Changing an antibody against ribosomal protein uS11

The target is small ribosomal subunit protein uS11 from Korarchaeum cryptofilum: MSTERKGKIGVAHIYSSFNDTIVHITDITGAETLARYSGGMFVDADRLEGSPYAALKAAMAAAKEAQRKGITHLIVKVRAPGGIKSRIPGPGATAAIRGLSRSQLTLIRVEDVTPIPHDGCRRPHGRRGRRV

The starting antibody Fv has a heavy chain (HC) and a light chain (LC), each numbered sequentially: VH: EVQLVQSGAEVKKPGESLKISCKGSGYTFTKYWIGWVRQMPGKGLEWMGIIDPKGSSTRYSPSFQGQVTISADKSISTAYLQWSSLKASDTAMYYCARGLDPTKSGNALAYWGQGTLVTVSS VL: QSVLTQPPSVSGAPGQRVTISCTGSSSNIGAGLNVHWYQQLPGTAPKLLIYGNNKRPSGVPDRFSGSKSGTSASLAITGLQSEDEADYYCQSYDLSLEARVFGGGTKLTVL

Predicted complex (target, then binder):
């Protein structure tokens, strides 16, 4: 008989653009990936990967996998592509949050973590330790 | 140059376990999913499932759910297909293949391994 | 058992045009899901020939073309050559199965 686990907090990183939605669940530090699903894993059409349907399916799959690995609570961080031209999350962001909330996981809070440029970025930026 | 190199042919008996491999090179392994395709002797192609190597998230075709295990070791850029107990009906050629576009995981199979022939007979 | 139906074989003389059909349903091609085509030469791994219904990867000659209408797709090969003799497979995604599906394959014979 397994004992009930203490609640574990994970982080759901939702990257949402008009072309795709990615739901990436990590441990609290962000170092260990627990689940990562994209809309493209659930449909194969030119413009359906970023749809609310595909986003919902990706989020439900990610939540189920994270729950199986012992996560009970999520901090949700929503990110649009960023940059000057695109600060609005794609159409899948709301659907992804809904998909996460259909699980037995408790959503602690939802944060918009879209990068705000101070200088124009002329190259893909490298990794930094505080990136989410 | 993108390459997928699979492990060599296997001859096994029913009930034995097996793990075959697919090593990717010439690209960032964790940016693309890897799919597995079965081709039974003289038959067509059958979709088995996919894995995203970054988080080891998988999706299986209904026909193969619970029949095989797809996994990956991103530290050595290798995906795996595994049986816990082989059957004679598992005799086939097995291909790994990489998706075309990292933002469209689950789309066309752009790069294929050379195949691994698995023969299961008593 | 193939969700996508292809003729088992087609044939043509060198220089001619042939088409290979791929018939699906409202749960796959008819729902707007993409169709991809693969060529498998004897004794070799499959090769991507057409993706996204009608797009050619680099290195595929323009005598290969794809199209999609309703619940069906078609691969056309013009200027048929002896090296085109192979098996051809269509592939799509099926919403009911929530999985990729291949057609049963078509053997092309060059006469």
């Amino acid at each position: 008989m397994s004992t009930e686990r203490k609640g574990k907090i994970g982080v759901a990183h939702i990257y949402s653009s008009f072309n795709d939605t990615i739901v990436h669940i990590t441990d609290i530090t962000g170092a260990e990936t627990l689940a990562r699903y994209s809309g493209g894993m659930f449909v194969d059409a030119d413009r359906l990967e970023g749809s609310p349907y595909a986003a919902l399916k990706a989020a439900m799959a990610a939540a189920k996998e994270a729950q199986r690995k012992g996560i009970t609570h999520l901090i949700v961080k929503v990110r649009a592509p960023g940059g000057i031209k695109s600060r609005i999350p794609g159409p899948g962001a709301t659907a992804a949050i809904r998909g996460l909330s259909r699980s037995q996981l408790t959503l602690i809070r939802v944060e918009d973590v879209t990068p705000i440029p101070h200088d124009g970025c002329r190259r893909p930026h490298g990794r930094r330790g505080r990136r989410v | 140059e993108v390459q997928l190199v699979q492990s060599g042919a296997e001859v096994k008996k029913p009930g034995e376990s097996l793990k075959i491999s697919c090593k990717g090179s010439g690209y960032t392994f964790t940016k693309y999913w890897i799919g597995w395709v079965r081709q039974m002797p003289g038959k067509g192609l059958e979709w088995m499932g996919i894995i995203d190597p970054k988080g080891s998230s998988t999706r299986y075709s209904p026909s193969f759910q619970g029949q095989v295990t797809i996994s990956a070791d991103k530290s050595i850029s290798t995906a795996y297909l595994q049986w816990s107990s082989l059957k004679a009906s598992d005799t086939a050629m097995y291909y790994c293949a990489r998706g075309l576009d990292p933002t469209k995981s689950g789309n066309a199979l752009a790069y294929w391994g050379q195949g691994t022939l698995v023969t299961v007979s008593s | 058992q193939s969700v996508l139906t292809q003729p088992p074989s087609v044939s043509g003389a060198p220089g001619q045009r042939v088409t290979i059909s791929c018939t699906g349903s409202s749960s796959n091609i008819g729902a707007g899901l993409n169709v991809h085509w693969y060529q498998q030469l004897p004794g070799t791994a499959p090769k991507l020939l057409i993706y996204g219904n009608n797009k050619r990867p680099s290195g595929v000659p323009d005598r290969f073309s794809g199209s999609k209408s309703g619940t069906s797709a078609s691969l056309a090969i013009t200027g048929l050559q002896s090296e085109d003799e192979a098996d051809y497979y269509c592939q799509s995604y099926d919403l009911s199965l929530e999985a990729r599906v291949f057609g049963g394959g078509t053997k092309l014979t060059v006469l």

All structures and outcomes here are a model's predictions, unverified by measurement.

Round 1. After HC G106D, LC Y93F and LC E98D, does the binder attach to the target better than before?

Prediction: No, it is expected to attach less well. The changes add an acid to CDR-H3, and remove a hydroxyl and shorten an acid in CDR-L3. Neither design can be placed reliably on the target, so contacts cannot explain the loss. The starting design remains the template, the design on which changes are made.

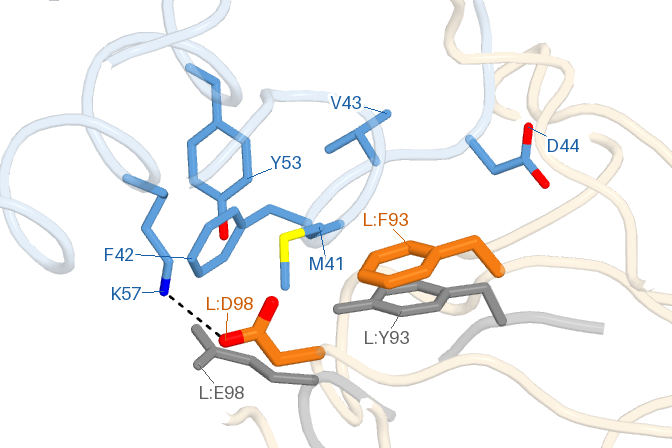
LC Y93F and LC E98D with target F42, V43, Y53 and K57, showing old side chains in gray, new ones in orange and target residues in blue. In every panel, a dashed line is a polar contact in that particular model; the discussion ignores those that don't recur across predictions.

Round 2. Would HC S57L, HC T103N and HC N107Y strengthen the binder's grip?

Prediction: No, modelled binding stays roughly where it was. With larger side chains in CDR-H2 and CDR-H3, the antibody still finds no convincing position, and the changes are dropped.

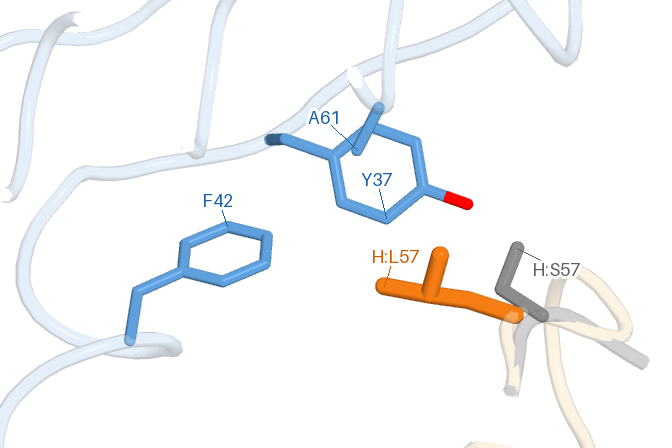
HC S57L with target Y37, F42 and A61, the old binder overlaid on the new pose.

Round 3. Which direction does binding move with HC A108R?

Prediction: Upward, in the model. The antibody now settles into a defined position. The new CDR-H3 arginine only grazes target D46, so although opposite charges may help, this contact hardly explains the whole gain. HC A108R enters the template.

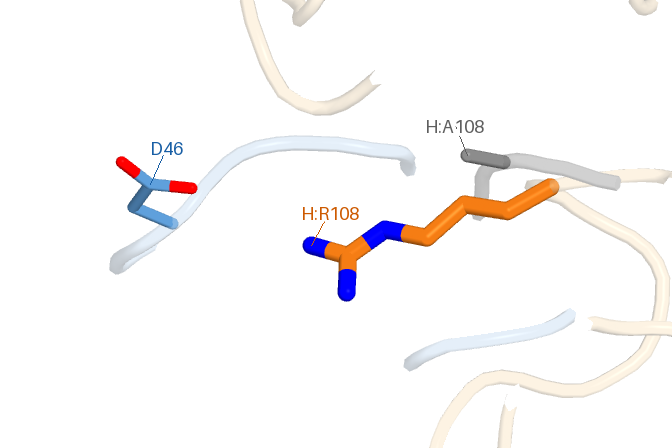
HC A108R with target D46.

Round 4. If we make HC W33F, HC S57Y and LC H36Y, do we lose affinity?

Prediction: Yes, computed affinity falls. In the template, HC W33 in CDR-H1 rests against target M41, and LC H36 in CDR-L1 hydrogen-bonds to target D44. HC S57 lies against target Y37 and hydrogen-bonds to target E65 and the R36 backbone. The variant has no reliable placement. Tyrosines may be too bulky for these polar sites, but no single change can be blamed. The template stands.

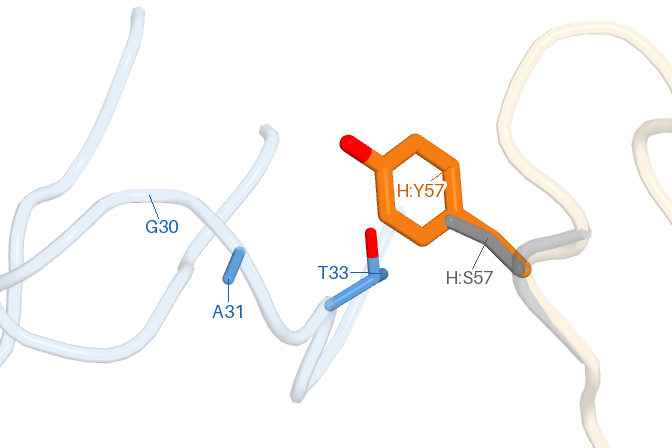
HC S57Y with target G30, A31 and T33, the old binder overlaid on the new pose.

Round 5. Does the binder attach better after LC Y93E?

Prediction: No, it is expected to attach about as before. The tyrosine lies against target F42 and V43 and hydrogen-bonds to the F42 backbone, whereas glutamate only brushes target M41 and F42. A new salt bridge from HC R108 to target D44 may help compensate. The change is not kept.

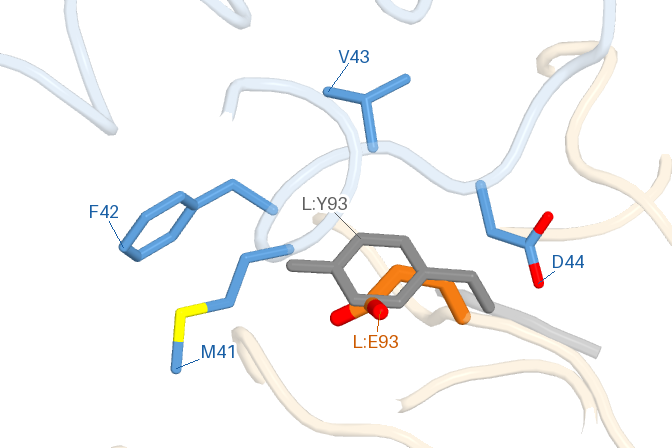
LC Y93E with target M41, F42, V43 and D44.

Round 6. Would HC G55L, HC S57L and LC Y93L tighten the grip on the target?

Prediction: No, the modelled grip weakens greatly. In the template, the HC G55 backbone hydrogen-bonds to target K69, while HC S57 and LC Y93 both bond to the target's backbone. With the leucines, the antibody loses its defined position. Leucine side chains cannot hydrogen-bond and may crowd CDR-H2, though their separate effects are unknown. All are discarded.

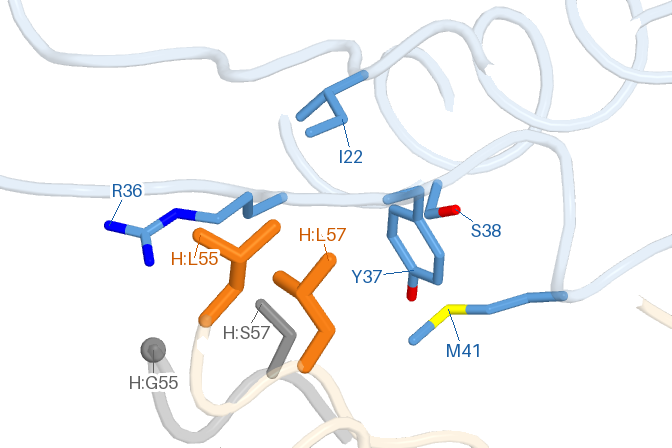
HC S57L and HC G55L with target R36, Y37 and S38, the old binder overlaid on the new pose.

Round 7. Which way does binding go with HC W33F, HC D101S and LC L95I?

Prediction: Nowhere; computed binding stays flat. The smaller ring at HC 33 still meets target M41 and also touches G40. Either side chain at LC 95, in CDR-L3, rests on target Y53, and neither at HC 101, in CDR-H3, makes lasting contact. Elsewhere, packing around target M41 grows while CDR-H2 loses hydrogen bonds. The template is unchanged.

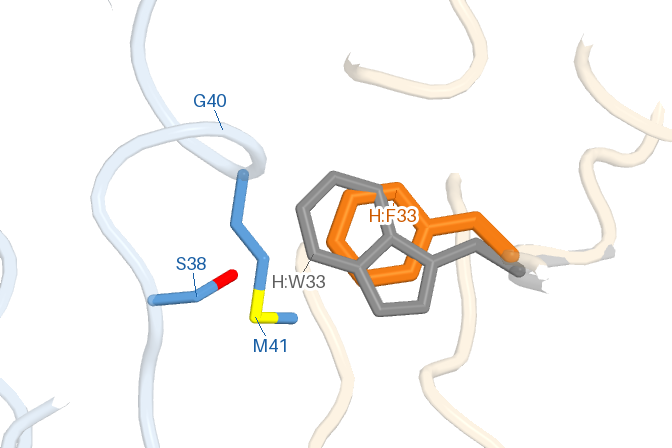
HC W33F with target S38, G40 and M41, the old binder overlaid on the new pose.

Round 8. Does HC D52E cost us affinity?

Prediction: No, predicted affinity is kept. The CDR-H2 aspartate forms a salt bridge with target R36, while the longer glutamate sits near the like-charged target E65. That looks unfavorable, but the antibody shifts and gains hydrogen bonds to target Y37 and S38, perhaps offsetting the cost. The template keeps aspartate.

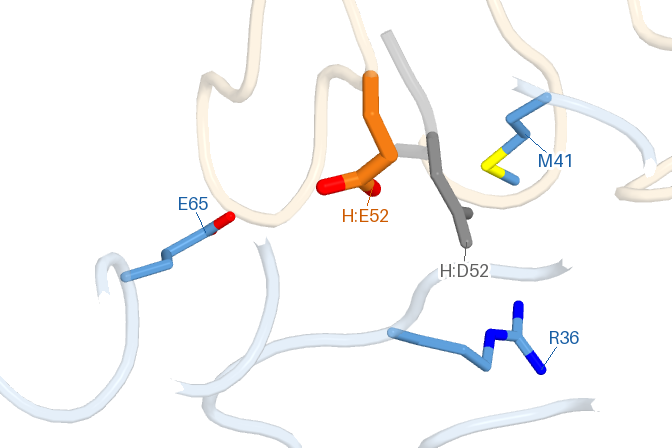
HC D52E with target R36, M41 and E65.

Round 9. With HC K54F, LC L33N and LC L95I, does the binder attach better than before?

Prediction: Yes, it is expected to attach better. HC K54 in CDR-H2 holds a positive charge close to target R36. Phenylalanine removes that likely repulsion and lies against target T33 and R36. In CDR-L1, LC L33 touches target V43, D44 and L48, whereas asparagine concentrates on D44 and hydrogen-bonds to its backbone. LC I95 only skims target F42 and Y53, where leucine sat against Y53. The phenylalanine and asparagine offer plausible explanations, but neither is tested alone. All three changes join the template.

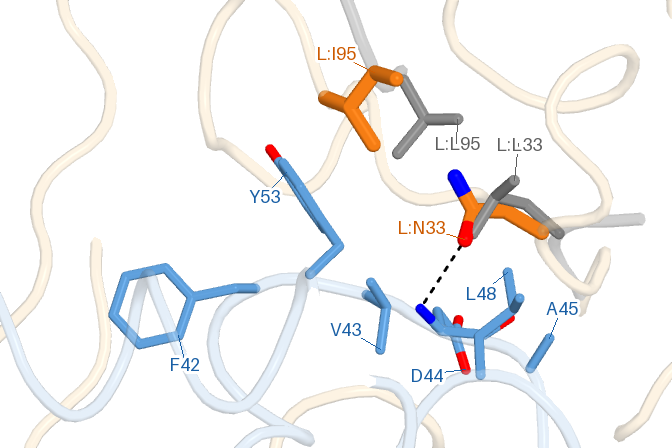
LC L33N and LC L95I with target V43, D44, L48 and Y53.

Round 10. Would HC D101S strengthen the binder's hold?

Prediction: No, modelled binding is roughly the same. Neither residue steadily touches the target, which may be why the charge matters little. Elsewhere, HC S57 regains a hydrogen bond to target E65, and HC R108 loses the salt bridge it makes with target D46 in the template. The change is set aside.

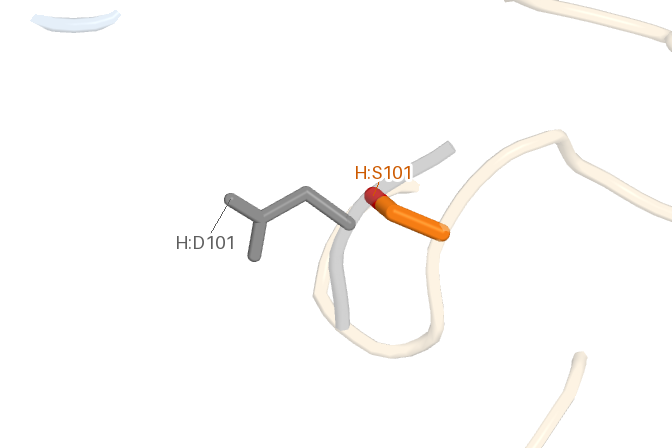
HC D101S, with no target residue near enough to draw.

Round 11. Where does binding move with HC K31N, HC R108S and LC Y93A?

Prediction: It stays level in the model. HC 31 in CDR-H1 has no stable contact before or after. Serine at HC 108 gives up the bridge to target D46, and alanine at LC 93 trades packing against target F42 and V43 for a glancing touch on D44. Hydrogen bonds gained elsewhere, to target D44, E65 and K69, may compensate. The arginine that helped earlier thus seems dispensable in this combination. The template stays.

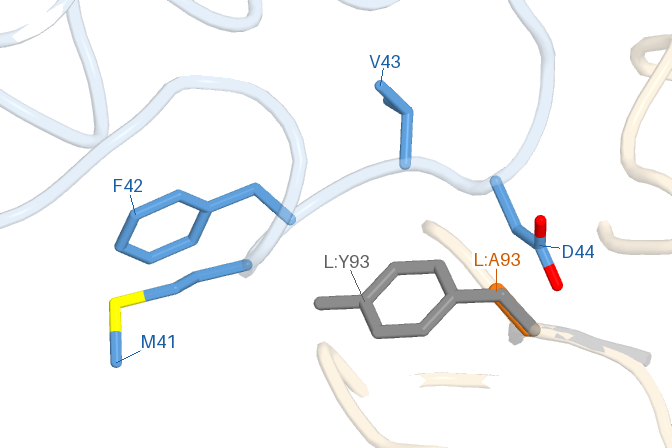
LC Y93A with target M41, F42, V43 and D44.

Round 12. If we make HC W33F alone, do we lose affinity?

Prediction: No, computed affinity holds. Both rings rest on target M41, so the smaller aromatic appears sufficient. This suggests that the loss in round 4 involves one or both tyrosines, although the template differs. Tryptophan is retained.

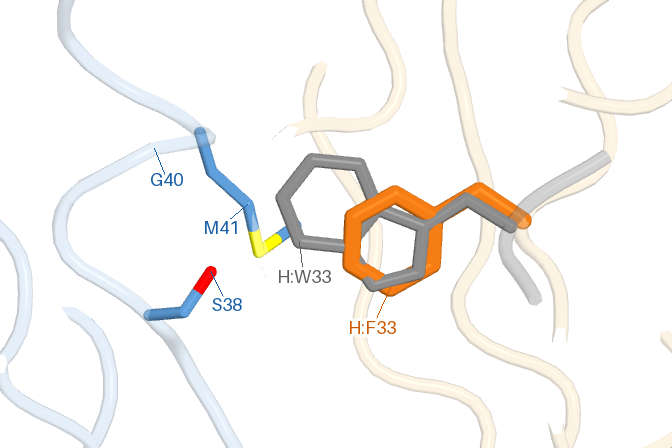
HC W33F with target S38, G40 and M41.

Round 13. Is attachment better after HC K31N, HC D101S and LC Y93A?

Prediction: No, it is expected to be much as before. Neither HC position engages the target steadily, and LC A93 keeps contact with target V43 while letting go of F42. HC S105 gains a hydrogen bond to target E49 as HC R108 loses its bridge to target D46. Nothing is carried forward.

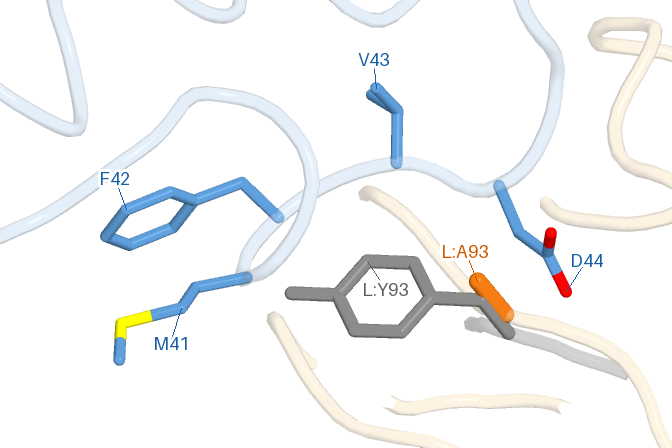
LC Y93A with target residues M41 to D44.

Round 14. Would HC S56G, HC L100R and LC Y93A strengthen the grip?

Prediction: Yes, modelled binding strengthens slightly. HC L100 in CDR-H3 has no lasting contact, but arginine there forms salt bridges with target D20 and E49 and a hydrogen bond to S38. HC 56 in CDR-H2 only grazes target E65 either way, and LC A93 again keeps target V43 but not F42. The arginine is a plausible source of the gain, though it is not isolated. HC K104 and HC R108 lose their bridges to target D46, which may limit the benefit. All three changes are kept.

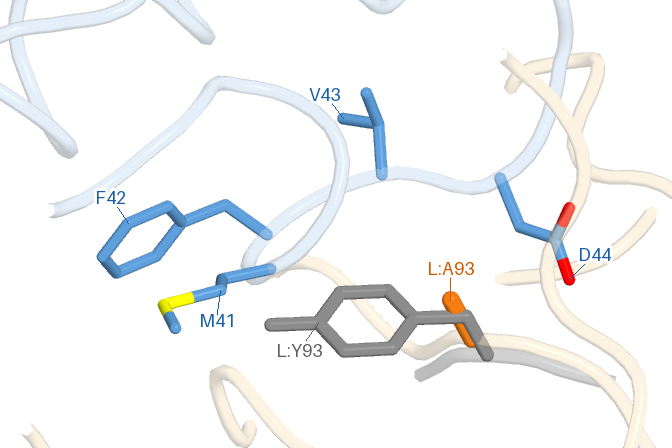
LC Y93A beside target M41, F42, V43 and D44.

The best design overall carries HC K54F, S56G, L100R and A108R with LC L33N, Y93A and L95I. It is predicted to bind far better than the start, with moderate confidence in its interface: VH: EVQLVQSGAEVKKPGESLKISCKGSGYTFTKYWIGWVRQMPGKGLEWMGIIDPFGGSTRYSPSFQGQVTISADKSISTAYLQWSSLKASDTAMYYCARGRDPTKSGNRLAYWGQGTLVTVSS VL: QSVLTQPPSVSGAPGQRVTISCTGSSSNIGAGNNVHWYQQLPGTAPKLLIYGNNKRPSGVPDRFSGSKSGTSASLAITGLQSEDEADYYCQSADISLEARVFGGGTKLTVL

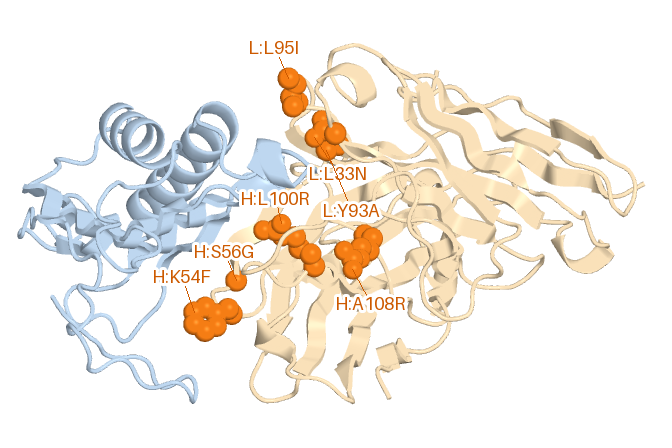
The whole final complex, with the target pale blue, the binder pale orange and side chains that differ from the start as orange spheres.

The predictions favor a binder that meets the target's R36 and Y37 strand with CDR-H2. That means an uncharged ring rather than lysine at HC 54, a small hydrogen-bonding residue at HC 57, and an acid at HC 52, where aspartate pairs with target R36. Target M41 suits either tryptophan or phenylalanine at HC 33, with HC R59 also packing against it. Target Y53 accepts leucine or isoleucine at LC 95, and target K57 pairs with LC E98.

Around the target's acids, the predictions favor positive and polar partners: arginine at HC 100 for target D20 and E49, and hydrogen bonds to target D44 from LC N33, LC N34, LC H36 and HC N107. Arginine at HC 108 helps establish a defined position but later appears replaceable, while HC 31, HC 101 and LC 93 tolerate some variation. The combinations to avoid put bulky residues at HC 57 together with HC 55 or LC 36, where they lower predicted binding and leave the antibody without a clear place on the target.